The target is a lumazine-binding protein from Xanthomonadales.

Target sequence: MNSHRDVLDVAQKYLRGIYIGGSATLHEVFRESARVEDIVTGAFRSRSAAEYIATVASRQSPFAGGEEFAMAPTSITVLGDMAVVTADLRFLGNNYFNVLSFLRDNGRWGIAHKLFGSPRR

Starting nanobody, numbered sequentially along the chain: EVQLVESGGGLVQPGRSLTLSCAASGSTSSNDVNGWYRQAPGKQRELVAAIVDGSTNYADSVKGRFTISRDNAKNSIYLQMNSLRPEDTALYYCARAGPYFGSKIYWGQGTQVTVSS

All structures and binding effects here are computational predictions, not experimental measurements.

## Round 1: V33P, N57K, Y100T

Consider the binder edits V33P, N57K and Y100T. Together they are predicted to hurt binding. In the binder's CDR1, Val33 rests against target Tyr19, Ile20 and Phe63, whereas proline reaches only Tyr19. Binder position 57 trades a hydrogen bond to the backbone of target Ile20 for bonds to those of Ala57 and Arg59. The shrunken hydrophobic contact is a plausible cause, although the edits are not separated here. The starting design is kept.

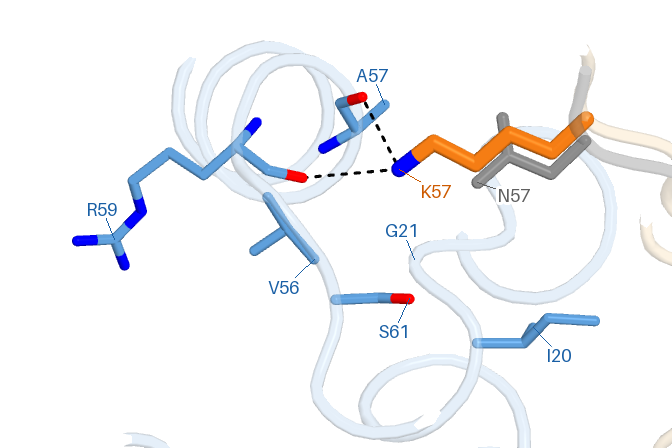
N57K near target Ile20, Ala57 and Arg59, with the old side chain gray, the new one orange and target residues blue. Dashes in these pictures mark polar contacts in a single prediction; the text follows the consensus of the predictions, so the two can differ.

## Round 2: N31T, N57K, Y100T

With N31T, N57K and Y100T, the predicted binding outlook is positive. In CDR2, Lys57 keeps asparagine's hydrogen bond to the target backbone at Ile20 and adds bonds at Gly21 and Ala57. Binder position 31 still meets target Arg16, and position 100 still only grazes target Phe69. Lysine's long, amine-tipped chain suits backbone carbonyls and may explain the gain. All three edits carry forward as the best design so far.

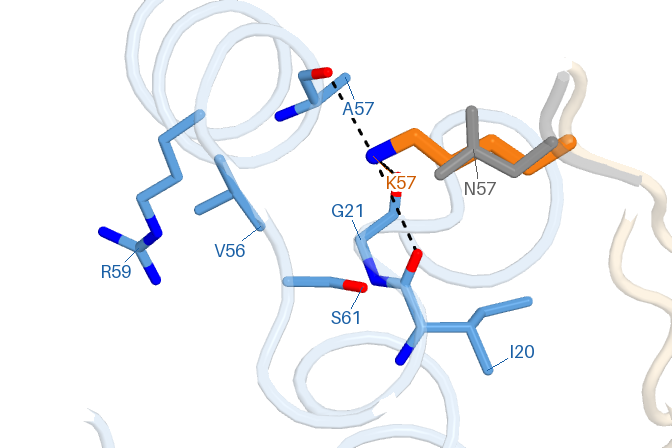
N57K beside target Ile20, Gly21 and Ala57.

## Round 3: S55D, K104D, I105M

If the best design so far receives S55D, K104D and I105M, it is expected to bind far less strongly. Binder Asp55 adds contacts around target Thr25, but replacing Lys104 with aspartate puts a negative charge near target Glu68. Hydrogen bonds from binder Lys57 and Ser103 to target Ile20 and Phe69, respectively, also disappear. Charge repulsion may contribute to the loss, and the edits are dropped.

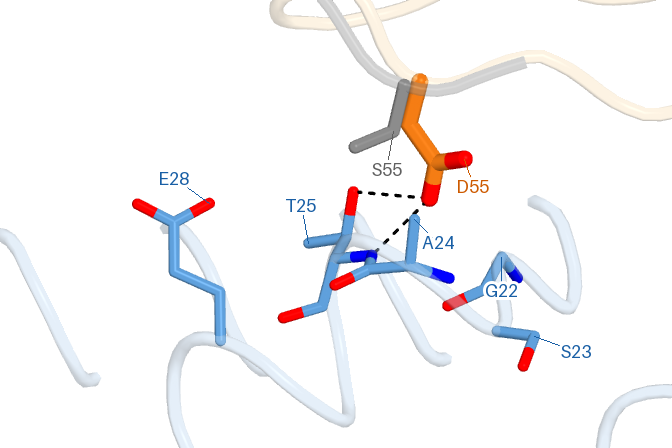
S55D with target Gly22, Ala24, Thr25 and Glu28.

## Round 4: T31V, V52I, S55V

Predicted affinity following T31V, V52I and S55V turns out far lower. Beforehand, binder Thr31 and Val52 lie against target Arg16, and binder Ser55 hydrogen-bonds to target Thr25. Valine has no hydroxyl for that bond, and isoleucine may crowd position 52. These remain guesses, because the variant cannot be placed reliably on the target.

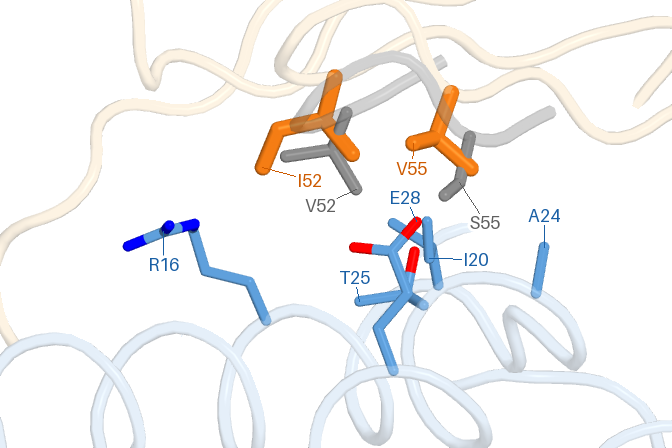
S55V and V52I near target Arg16, Ile20 and Thr25.

## Round 5: D53E

Take D53E alone. It is predicted to hurt binding severely. Binder Asp53 touches target Lys13 and forms a salt bridge with target Arg16. Glutamate preserves the bridge but leaves Lys13, while binder Lys57 loses its bond to target Ile20. Side-chain length appears to matter even with the charge preserved, though these modest changes do not fully explain so large a drop.

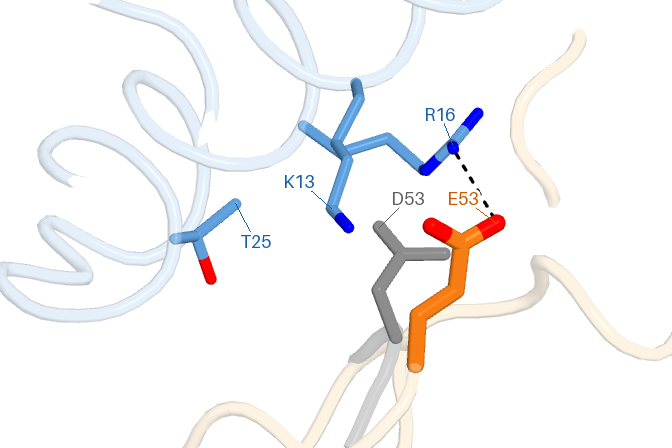
D53E beside target Lys13, Arg16 and Thr25.

## Round 6: P99F, G102N, I105W

For P99F, G102N and I105W, all in CDR3, the computed outlook is strongly negative. Binder Gly102 forms a main-chain hydrogen bond with target Phe69, but asparagine makes no lasting contact. Binder Trp105 abandons target Phe63 and Gly66 for Phe69, and binder Phe99 reaches target Leu15, Arg16 and Phe69. The nanobody sits differently, suggesting that the original arrangement cannot accommodate the combined bulk.

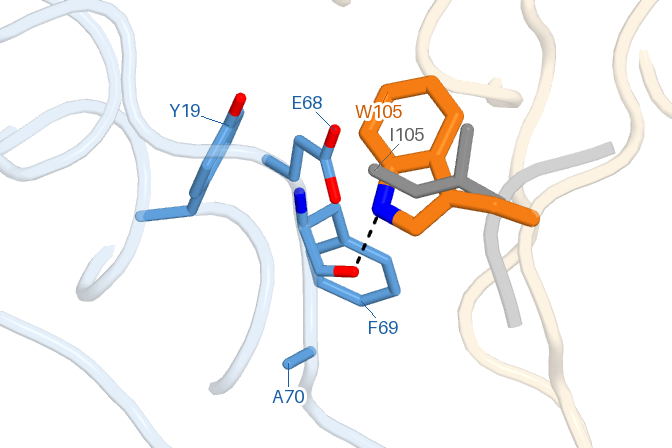
I105W near target Tyr19 and Phe69, with the old binder laid onto the new pose.

## Round 7: K57N, T100S, F101Y

Edited by K57N, T100S and F101Y, the binder is expected to hold the target less strongly. Its Tyr101 covers target Ala70, Met71 and Ala72 just as phenylalanine does, and position 100 stays peripheral. Binder Asn57, however, gives up lysine's hydrogen bond to target Ala57 and its packing against Gly21. Shorter reach is the likeliest explanation, and the edits are discarded.

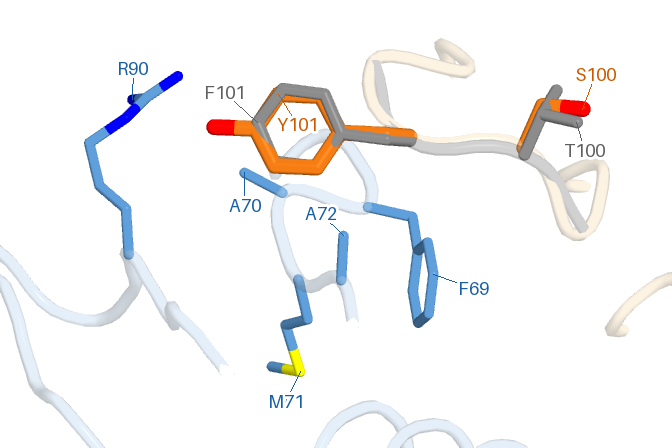
F101Y and T100S along target Phe69, Ala70, Met71 and Ala72.

## Round 8: G35K, D53S, F101Y

Modelled affinity after G35K, D53S and F101Y is far lower. No dependable complex emerges, so only the old contacts offer clues. Serine cannot replace the salt bridge from binder Asp53 to target Arg16, and lysine brings bulk and charge where binder Gly35 just brushes target Phe63. Either could be disruptive.

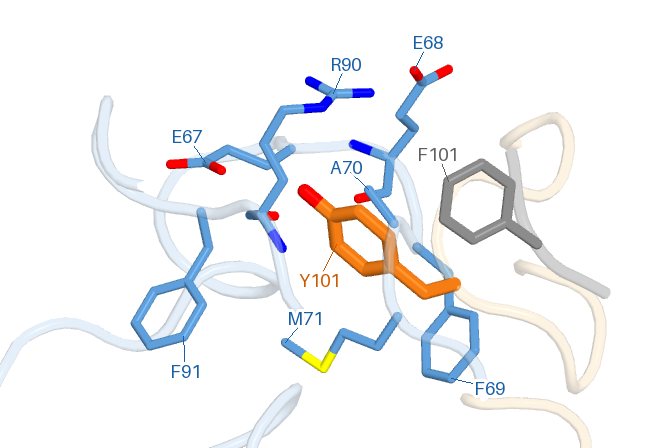
F101Y near target Phe69, Ala70 and Met71, with the variant laid onto the earlier design's pose.

## Round 9: F101M

Now consider F101M. It leaves predicted binding about the same. Methionine lies on target Ala70, Met71 and Ala72 as phenylalanine does, suggesting that this nonpolar patch does not require an aromatic ring. Binder Lys57 loses its bond to target Ile20 without evident cost. Phe101 is retained.

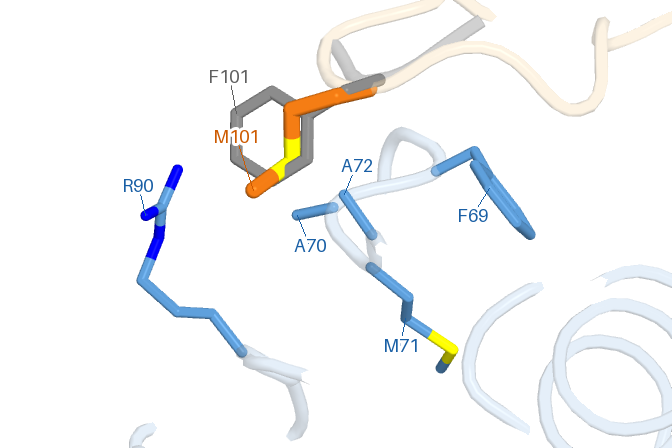
F101M against target Ala70, Met71 and Ala72.

## Round 10: G54S

The predicted binding outlook for G54S is positive. Gly54 in CDR2 has no consistent contact with the target, whereas serine hydrogen-bonds to target Glu28. Neighbouring binder Ser55 also settles against target Gly22. A small hydroxyl donor is a natural partner for a carboxylate, which probably explains the gain. G54S joins the best design so far.

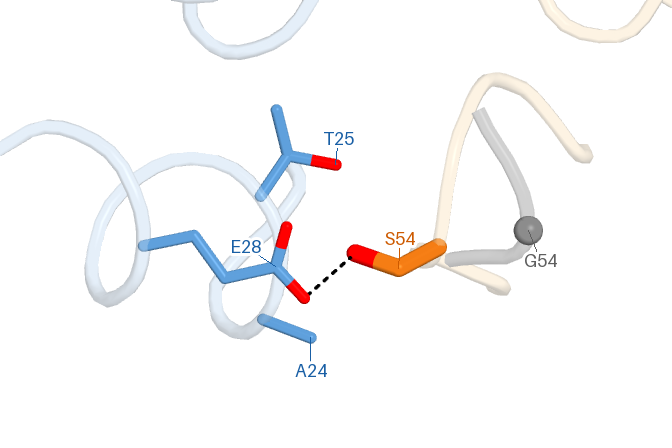
G54S with target Ala24, Thr25 and Glu28.

## Round 11: S54R, P99G, F101S

If S54R, P99G and F101S are introduced, the binder is predicted to bind far less strongly. Its Arg54 loses the bond to target Glu28 despite carrying the complementary charge. Its Ser101 touches only target Ala72, giving up Ala70 and Met71. Both losses may contribute, and glycine at position 99 could also loosen CDR3.

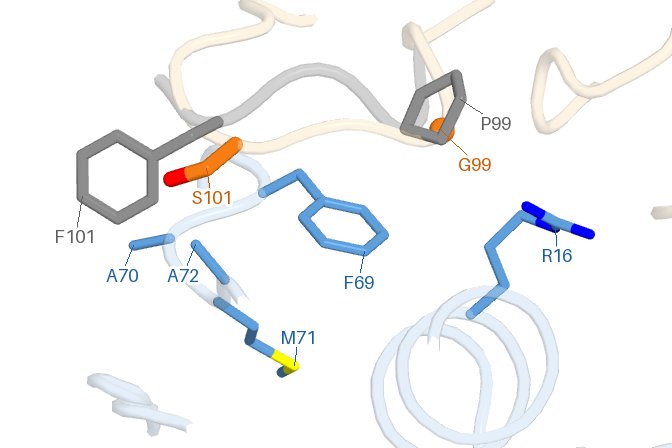
F101S and P99G near target Arg16, Phe69, Met71 and Ala72.

## Round 12: K57R, T100Y, F101Y

Computed affinity following K57R, T100Y and F101Y is essentially unchanged. Binder Arg57 bonds to the target backbone at Ile20, Ala57 and Arg59, much as lysine does at Ile20, Gly21 and Ala57. Binder positions 100 and 101 keep their contacts. Either long, basic side chain seems to serve at position 57, but these edits are not adopted.

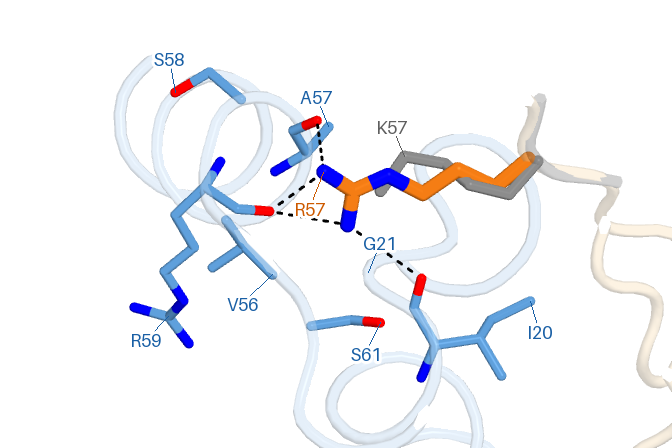
K57R among target Ile20, Gly21, Ala57 and Arg59.

## Round 13: V52F, S54L, P99M

Turn to V52F, S54L and P99M. They are predicted to hurt binding badly. Binder Phe52 adds contact with target Thr25, and binder Met99 lies against target Arg16, Tyr19 and Phe69. Yet binder Leu54 cannot hydrogen-bond to target Glu28, and binder Asp53 loses both target Lys13 and the salt bridge to Arg16. Bulky neighbours may displace the aspartate, at a cost the extra packing does not repay.

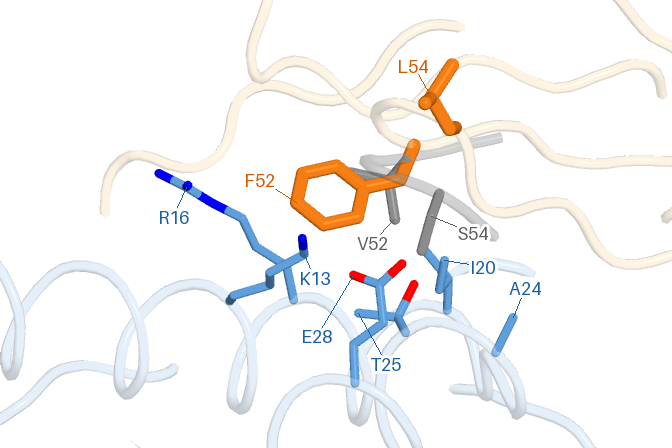
V52F and S54L near target Lys13, Arg16, Thr25 and Glu28.

## Round 14: N34A, K57N, T100Y

With N34A, K57N and T100Y, the modelled outlook is strongly negative. Binder position 57 shifts its hydrogen bonds from target Ile20, Gly21 and Ala57 to Ser23, Ala24 and Thr25. Binder Thr31, Asp53 and Ser54 lose contacts with target Arg16, Lys13 and Glu28, respectively, although Ser55 picks up the last. Binder position 34 hardly meets the target with either residue, so any effect there is probably indirect. The pattern suggests that CDR2 has slipped.

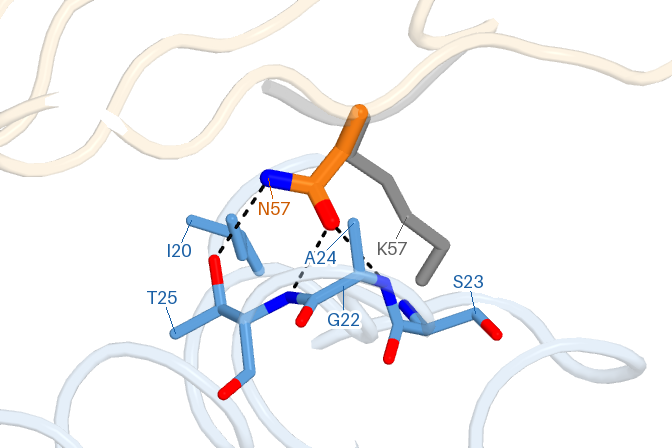
K57N near target Ile20, Ser23 and Thr25, with the old binder laid onto the new pose.

## Round 15: V33P

Given V33P alone, the best design so far is expected to bind far less strongly. Proline keeps valine's contacts with target Tyr19 and Ile20 but loses Phe63, and its ring may also strain CDR1. A new bond from binder Ser55 to the backbone of target Ala24 does not compensate. This isolated edit supports the suspicion raised in round 1.

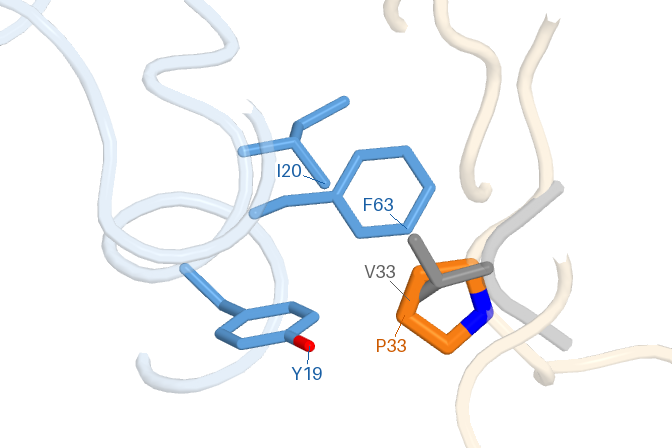
V33P against target Tyr19, Ile20 and Phe63.

## Round 16: S54L, A97Y, F101L

Predicted affinity after S54L, A97Y and F101L comes out far lower. The variant has no trustworthy placement, so its contacts are unknown. Leucine removes the hydroxyl that links binder Ser54 to target Glu28, and tyrosine may be too large where binder Ala97 nestles against target Tyr19 and Phe63.

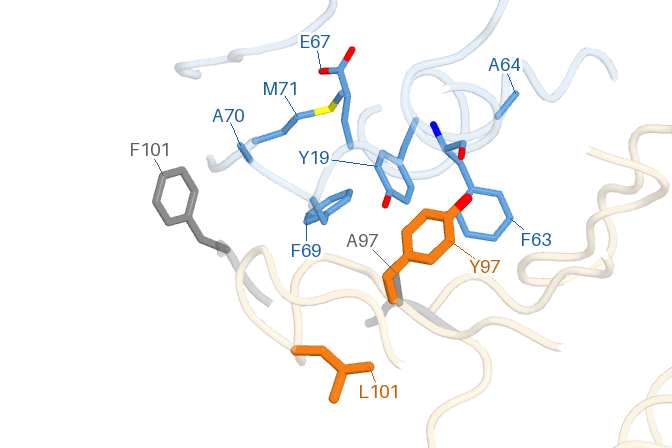
F101L and A97Y near target Tyr19, Phe63 and Met71, with the variant laid onto the earlier design's pose.

## Round 17: A97T

Look next at A97T. It is predicted to hurt binding. Threonine touches target Tyr19 and Phe63 just as alanine does, so the contacts alone do not explain the decline. A branched, polar side chain may fit these aromatic rings less comfortably than a methyl group. Ala97 stays.

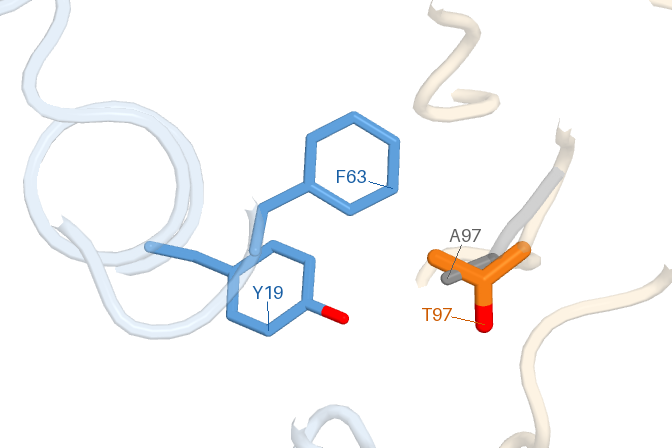
A97T beside target Tyr19 and Phe63.

## Round 18: T31S, V52G, F101Y

For T31S, V52G and F101Y, the predicted outlook is positive. Binder Ser31 and Tyr101 preserve existing contacts, while Gly52 surrenders valine's packing against target Arg16 and Ile20. Its neighbours gain: binder Ala50 meets target Ile20, and binder Asp53 and Ser54 engage target Thr25, through packing and a backbone hydrogen bond respectively. Removing the side chain may let CDR2 settle closer, though no single edit can be credited. All three are kept.

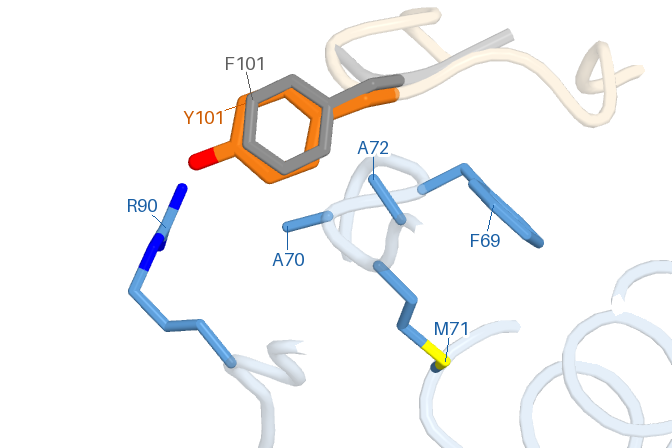
F101Y against target Ala70, Met71 and Ala72.

## The resulting design

The round 18 design is the best overall and is predicted to bind far better than the starting nanobody. It differs from the start by N31S, V52G, G54S, N57K, Y100T and F101Y.

Final sequence: EVQLVESGGGLVQPGRSLTLSCAASGSTSSSDVNGWYRQAPGKQRELVAAIGDSSTKYADSVKGRFTISRDNAKNSIYLQMNSLRPEDTALYYCARAGPTYGSKIYWGQGTQVTVSS

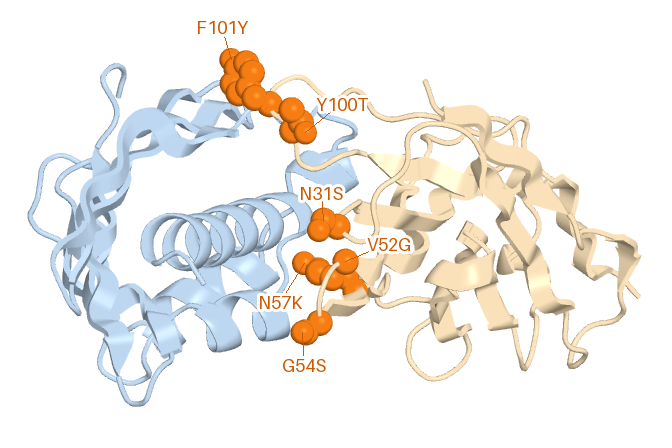
The final complex, with the target pale blue, the binder pale orange and side chains that differ from the start as orange spheres.

## What the target favors

The predictions favor a close hydrophobic fit around target Tyr19, Ile20 and Phe63, supplied by binder Val33, Tyr37, Leu47, Ala50, Ala97 and Ile105. Single edits support keeping valine at 33 and alanine at 97. In CDR3, Gly102 and Ser103 pair with the backbone of target Phe69, while phenylalanine, tyrosine or methionine at binder position 101 covers target Ala70 through Ala72.

In CDR2, they favor precisely sized polar groups: Asp53 for target Arg16 and Lys13, Ser54 for target Glu28, Ser55 for target Thr25, and lysine or arginine at 57 to reach the target backbone. Binder position 52 seems best kept small, although it is never edited alone.

The predictions disfavor binder Pro33, Glu53 and Thr97. Evidence from combined edits also argues against bulk at binder positions 52, 54 and 97, a small polar residue at 101, and a negative charge at 104 near target Glu68.